Interviewer: The target is a CsbD-like domain-containing protein from Desulfuromonadales: MTNEELRARWHQLRGLAREFWGELTGDDVNFIGGQRELLVGKLEEKYGMSREEAEKQVEEFFNSVAGPEA

The starting antibody Fv, numbered sequentially along each chain, is: VH: QVQLVQSGAEVKKPGSSVKVSCKASGYTFTSYNINWVRQAPGQGLEYLGIILTKIDHTNYNEKFKGRVTITADKSTSTAYMELSSLRSEDTAVYYCARSPLIIELRDDPFDVWGQGTMVTVSS VL: DVVMTQSPLSLPVTLGQPASISCRSSQSLDDGDESRAFYWFQQRPGQSPRRLIYQASKRSSGVPDRFSGSGSGTDFTLKISRVEAEDVGVYYCMQTLEGPPTFGQGTKLEIK

Predicted starting complex, target first:
Amino acid sequence: MTNEELRARWHQLRGLAREFWGELTGDDVNFIGGQRELLVGKLEEKYGMSREEAEKQVEEFFNSVAGPEA
Amino acid sequence: QVQLVQSGAEVKKPGSSVKVSCKASGYTFTSYNINWVRQAPGQGLEYLGIILTKIDHTNYNEKFKGRVTITADKSTSTAYMELSSLRSEDTAVYYCARSPLIIELRDDPFDVWGQGTMVTVSS
Amino acid sequence: DVVMTQSPLSLPVTLGQPASISCRSSQSLDDGDESRAFYWFQQRPGQSPRRLIYQASKRSSGVPDRFSGSGSGTDFTLKISRVEAEDVGVYYCMQTLEGPPTFGQGTKLEIK
Repeated sequence: MTNEELRARWHQLRGLAREFWGELTGDDVNFIGGQRELLVGKLEEKYGMSREEAEKQVEEFFNSVAGPEA
Repeated sequence: QVQLVQSGAEVKKPGSSVKVSCKASGYTFTSYNINWVRQAPGQGLEYLGIILTKIDHTNYNEKFKGRVTITADKSTSTAYMELSSLRSEDTAVYYCARSPLIIELRDDPFDVWGQGTMVTVSS
Repeated sequence: DVVMTQSPLSLPVTLGQPASISCRSSQSLDDGDESRAFYWFQQRPGQSPRRLIYQASKRSSGVPDRFSGSGSGTDFTLKISRVEAEDVGVYYCMQTLEGPPTFGQGTKLEIK
């Protein structure tokens, strides 16, 4: 998912992001605003994880919400 | 026919646990999350938590964290909600309801509900 | 938690007349340009809740067009243009934007 695509879809993804990352608040997802680097930064801040791990989780999240399996 | 079918009513004593099942049929189980909601007699609706069935990820309403456990069995397309350390105020009808996990299906959150499971906690 | 406040809590209506139910949230439910995390449910006597309206204004499949939702920010409304006997039940609003999903306390619609 490109940065432009993430920003365009953030309204649909923000609820799922909060379901995936329970420590993110409404203020956090508003701050992120669909910007990948801000999402990664908030994961580092809220969970104390490395940038590499945060980026890995972001990739896992996008893979989990991609495409119907029906 | 898309449906969620829950286990039968239960009568429990204070301090015990209850496990309610929610069996899905008519759709791809891993394309939808399962939410749990309860309704005390004569009262409104209260949210318990969710399981993201594709990856077994859960989030709980903080009010119930430590007492509620939500699980899923993909092989039987069934979600479970277990509530421990039961009190009389946990007497309620417990519902499961689905919401899309997959972004392309996002237009139908909370579209299908189970029939409800009455849990009565009494001494 | 976001508090959802419905009014009225009891709504007696004559068959064929319009009905209107209000729901106000304790904080804005806008997530950009839209209030997408707002819903209306109907619970008929002895039944599970049924989703009527999603994304504040979109009717669920199979919901008659006499039901309509509107509103944004903190103020939302469900309207029934002509109440029928089958509309008896309790109506709940719900938000999923902030914290746990929360519901209004319910509005009981009755036929006079």

Designer: All structures and effects on binding here are computed estimates, untested by experiment.

Interviewer: The first step is L:A37D, in the light chain's CDR-L1. Is binding preserved?

Designer: Yes, predicted binding is essentially preserved. Neither alanine nor aspartate makes a steady contact with the target, while on the heavy chain H:Ile102 loses its contact with target Ala66. The starting design stays.

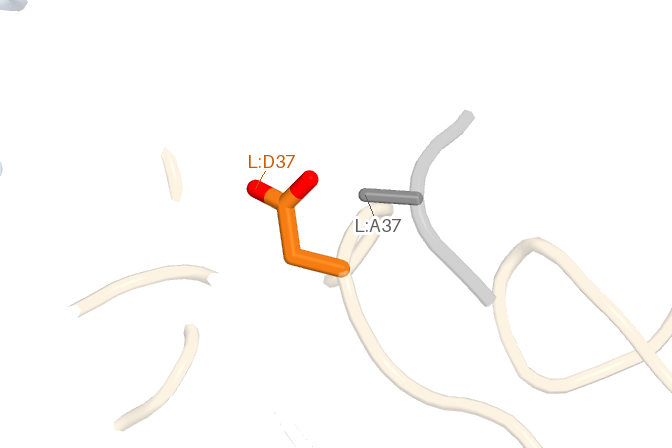
L:A37D, with the old side chain gray and the new one orange; target residues, blue in other close-ups, are too distant to be drawn. Each close-up shows one of several predicted models, with close polar atoms joined by dashes; the text counts only contacts that most of the models share.

Interviewer: Does binding rise after H:H57R, in CDR-H2?

Designer: No, it is predicted to stay flat. Like histidine, arginine rests against target Phe20 and hydrogen-bonds to its backbone. H:Ile102 again loses target Ala66, and the substitution is not kept.

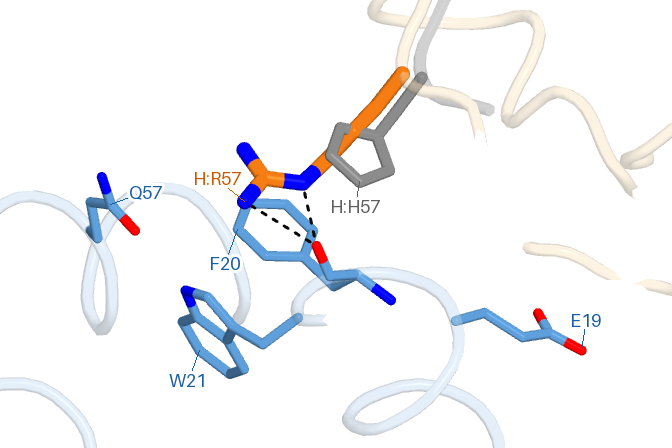
H:H57R with target Glu19, Phe20, Trp21 and Gln57.

Interviewer: Tell me what H:L101A in CDR-H3 and L:L97W in CDR-L3 together do to affinity.

Designer: They raise predicted affinity greatly. H:Ala101, like the leucine it replaces, only grazes target Leu16, Ser64 and Val65. L:Trp97 keeps the backbone hydrogen bond to target Arg18 and adds packing against Gly26, where the lack of a side chain may let a broad ring approach the helix. Meanwhile, H:Ile102 loses target Ala66, and L:Glu98 loses its salt bridge to target Arg18. Neither substitution can be credited alone, and both go forward.

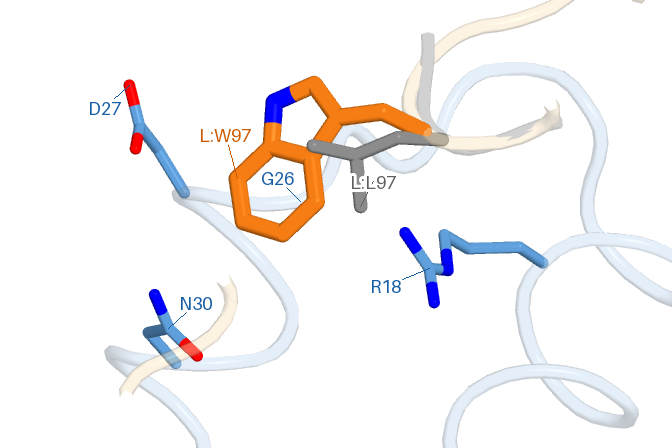
L:L97W, with the old binder laid onto the new pose, beside target Arg18, Gly26, Asp27 and Asn30.

Interviewer: How does H:I103D, in CDR-H3, compare with the best design so far?

Designer: It falls far short in predicted affinity. Isoleucine lies against target Arg9, Gln12 and Leu13, and its backbone hydrogen-bonds to that of Val65. Aspartate trades all this for a salt bridge to Arg9, while H:Lys54 gains a hydrogen bond to the backbone of target Ala66. The charge pair apparently cannot replace the nonpolar packing and backbone pairing, so isoleucine stays.

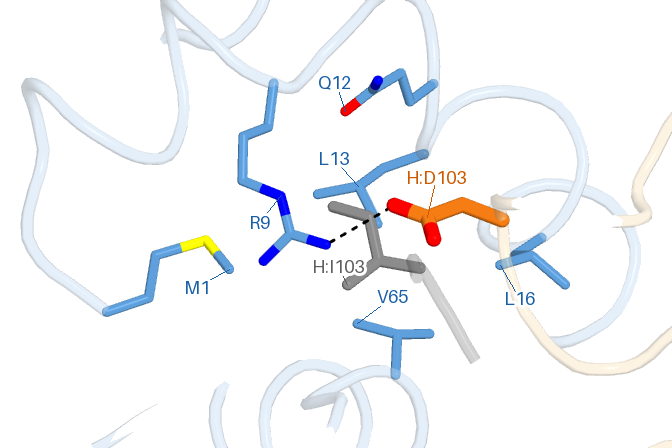
H:I103D with target Arg9, Gln12, Leu13 and Val65.

Interviewer: Is binding preserved with L:R36F, in CDR-L1?

Designer: Yes, the prediction is about the same. Neither side chain holds a steady contact with the target, which may be why exchanging a charge for an aromatic ring matters little. Arginine stays.

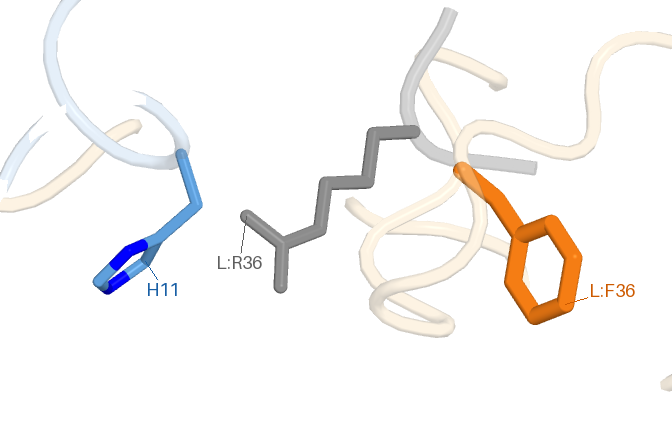
L:R36F with target His11.

Interviewer: Does binding rise when L:A37D is made on the best design so far?

Designer: Yes, predicted binding rises, and the substitution is kept. Where alanine has no steady contact, aspartate now forms salt bridges with target Arg14 and Arg18, positive charges about a helical turn apart. H:Lys54 also gains a hydrogen bond to the backbone of target Ser64. The same substitution is neutral in the starting design, so its value seems to depend on the H:L101A and L:L97W pair, perhaps because L:Glu98 no longer occupies target Arg18.

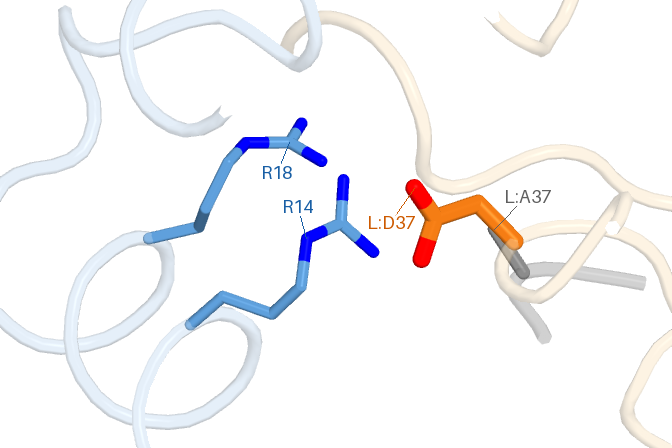
L:A37D with target Arg14 and Arg18.

Interviewer: What do H:P100Y and H:I103F, both in CDR-H3, do to affinity?

Designer: Together they lower predicted affinity. H:Tyr100, like proline, only brushes target Leu16 and Glu19. H:Phe103 keeps the backbone bond to target Val65 and the packing against Arg9 and Leu13, loses Gln12, and adds packing with Met1, Val65 and Ala66. H:Lys54 loses its bond to target Ser64. The ring may fit less well, or removing proline may loosen the loop; this step cannot separate the two. Neither is kept.

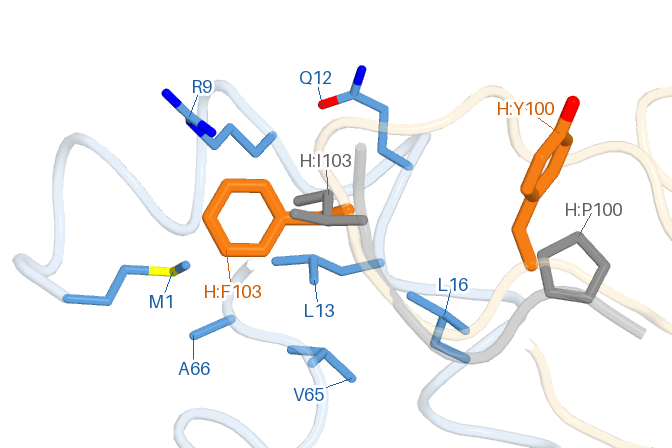
H:I103F and H:P100Y with target Met1, Arg9, Gln12, Leu13, Leu16, Val65 and Ala66.

Interviewer: How does H:I102P, in the same loop, compare with the best design so far?

Designer: Its computed affinity falls far short. Isoleucine sits against target Val65 and Gly67, whereas proline scarcely reaches Val65, and H:Lys54 loses its bond to target Ser64. Proline restricts the backbone and lacks an amide hydrogen, so it may distort the loop as well as remove packing. Isoleucine stays.

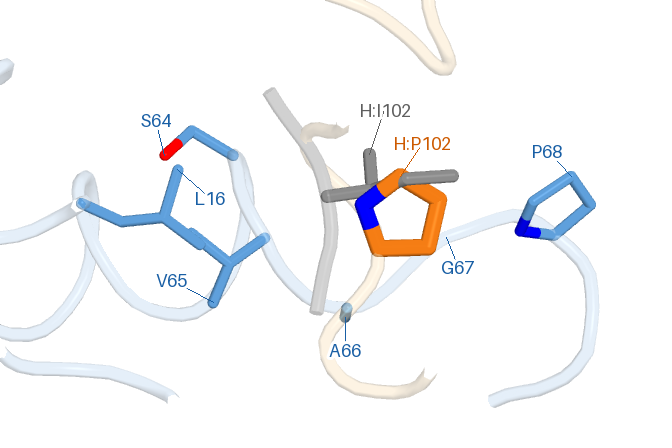
H:I102P with target Leu16 and Ser64 through Pro68.

Interviewer: Is binding preserved if H:H57R is made at this point?

Designer: It is predicted to be preserved and improved, so arginine goes forward. Both residues contact target Phe20 and hydrogen-bond to its backbone, and H:Lys54 loses its bond to target Ser64. These contacts do not explain why a previously neutral substitution now helps.

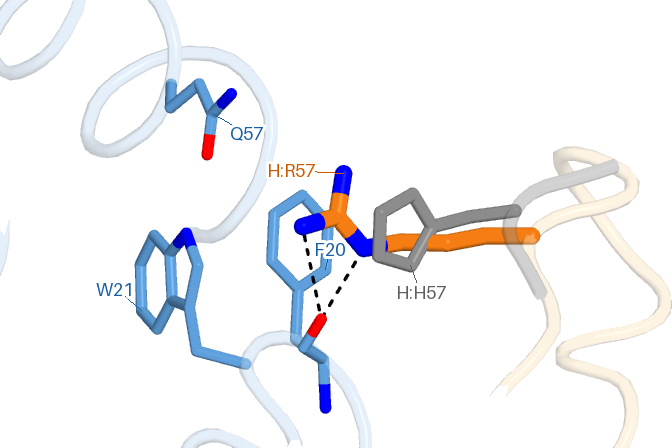
H:H57R with target Phe20, Trp21 and Gln57.

Interviewer: Does binding rise after H:R57T at that same position?

Designer: No, predicted binding falls sharply. Threonine loses both the packing and the hydrogen bond at target Phe20, leaving no steady contact. It is probably too short to span a gap that histidine and arginine both cross. Arginine stays.

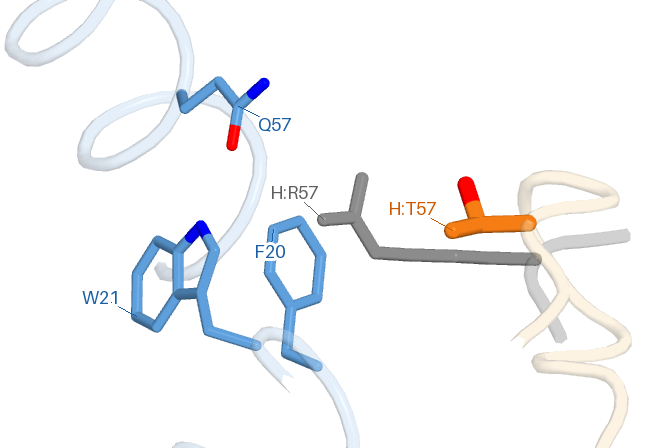
H:R57T with target Phe20, Trp21 and Gln57.

Interviewer: Tell me what H:I55M, also in CDR-H2, does to affinity.

Designer: It leaves modelled affinity about unchanged. Isoleucine touches target Phe20 and Ser64, while methionine keeps only Ser64. A similarly sized nonpolar side chain seems adequate even without the Phe20 contact, but the substitution is not adopted.

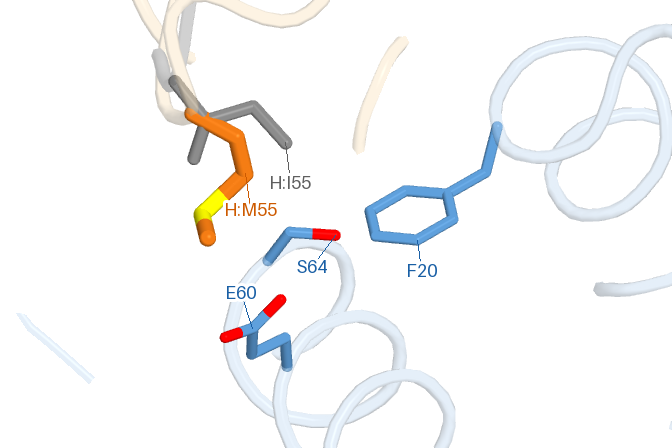
H:I55M with target Phe20, Glu60 and Ser64.

Interviewer: How does L:G99N, in CDR-L3, compare with the best design so far?

Designer: It outperforms that design in predicted affinity and is kept. Glycine has no steady contact, and asparagine only skims target Gly22, while H:Lys54 regains its bond to the backbone of target Ser64. So light a touch explains little, and the benefit may be indirect.

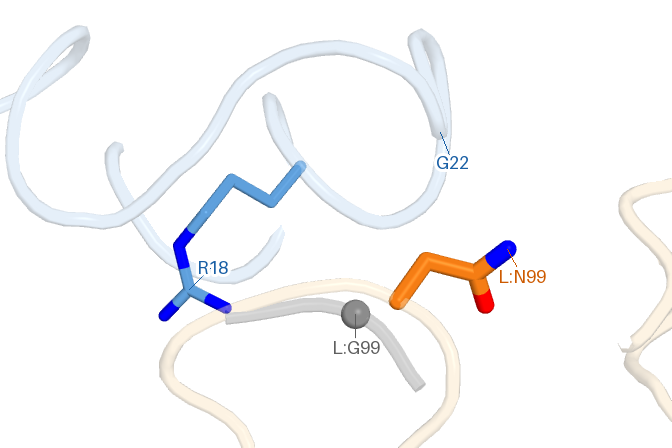
L:G99N with target Arg18 and Gly22.

Interviewer: Is binding preserved with H:R106I, in CDR-H3?

Designer: Yes, it is expected to be essentially preserved. Arginine lies along target Gln12, Gly15 and Leu16, and isoleucine keeps Gln12 and Leu16. This suggests that packing matters more here than positive charge. With no gain, arginine stays.

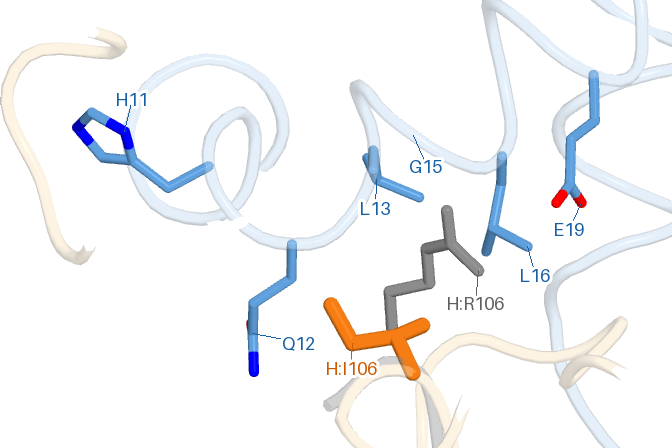
H:R106I with target Gln12, Gly15 and Leu16.

Interviewer: Does binding rise after H:I102T, in CDR-H3?

Designer: No, it stays flat in the prediction. Threonine keeps target Val65 and Gly67 but loses Ala66, which isoleucine touches in the best design so far. H:Lys54 loses its bonds to the backbone of target Asn63 and Ser64. Threonine branches at the beta carbon as isoleucine does, and may preserve a loop shape that proline cannot. Isoleucine is retained.

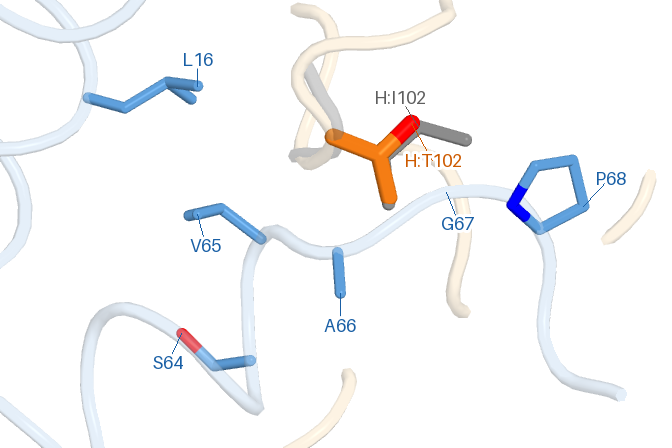
H:I102T with target Leu16 and Ser64 through Pro68.

Interviewer: What does H:I55S, in CDR-H2, do to affinity?

Designer: It lowers predicted affinity and is not kept. Serine hardly reaches target Phe20 and Ser64, both of which isoleucine rests against, and L:Asp30 loses its backbone hydrogen bond to target Asn30. Since methionine is tolerated, the position seems to need nonpolar bulk.

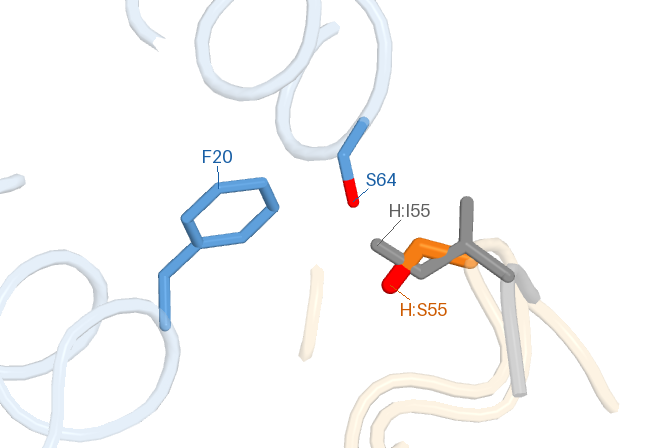
H:I55S with target Phe20 and Ser64.

Interviewer: Which design is best overall?

Designer: The one carrying H:H57R, H:L101A, L:A37D, L:L97W and L:G99N. It has a confidently modelled interface and is predicted to bind far better than the start. Its sequence is: VH: QVQLVQSGAEVKKPGSSVKVSCKASGYTFTSYNINWVRQAPGQGLEYLGIILTKIDRTNYNEKFKGRVTITADKSTSTAYMELSSLRSEDTAVYYCARSPAIIELRDDPFDVWGQGTMVTVSS VL: DVVMTQSPLSLPVTLGQPASISCRSSQSLDDGDESRDFYWFQQRPGQSPRRLIYQASKRSSGVPDRFSGSGSGTDFTLKISRVEAEDVGVYYCMQTWENPPTFGQGTKLEIK

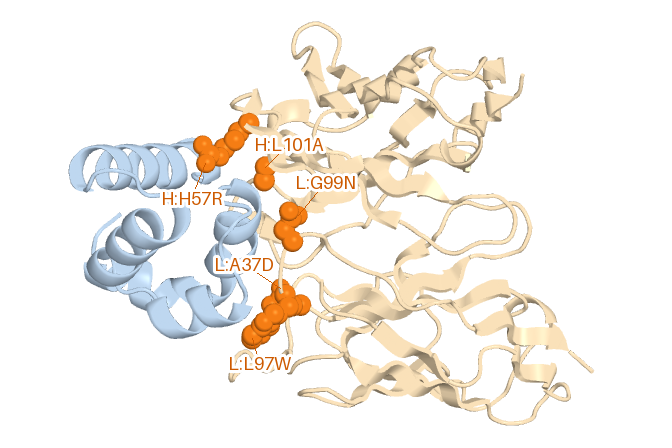
The whole final complex, with the target pale blue, the binder pale orange and side chains that differ from the start as orange spheres.

Interviewer: What does this target want from a binder?

Designer: In CDR-H3, the predictions favor H:Ile103, packed against target Arg9, Gln12 and Leu13 and paired with the backbone of Val65. Beside it, H:Ile102 or threonine covers target Val65 and Gly67. In CDR-H2, they favor nonpolar bulk such as H:Ile55 and the long reach of H:Arg57, which meets target Phe20 and, in the final design, also hydrogen-bonds to target Gln57. H:Asn33, H:Ile50, H:Leu52 and H:Asn59 surround target Glu19, though no step varies them.

On the light chain, they favor the negative charge of L:Asp37 facing target Arg14 and Arg18, L:Asn99 near target Gly22, and the large L:Trp97 against target Gly26 and Asp27, taken together with the small H:Ala101.

They disfavor aspartate in place of H:Ile103, proline in place of H:Ile102, the H:P100Y and H:I103F pair, and short polar replacements for H:Ile55 or H:Arg57. Context matters too: they favor L:A37D and H:H57R only once other substitutions are in place.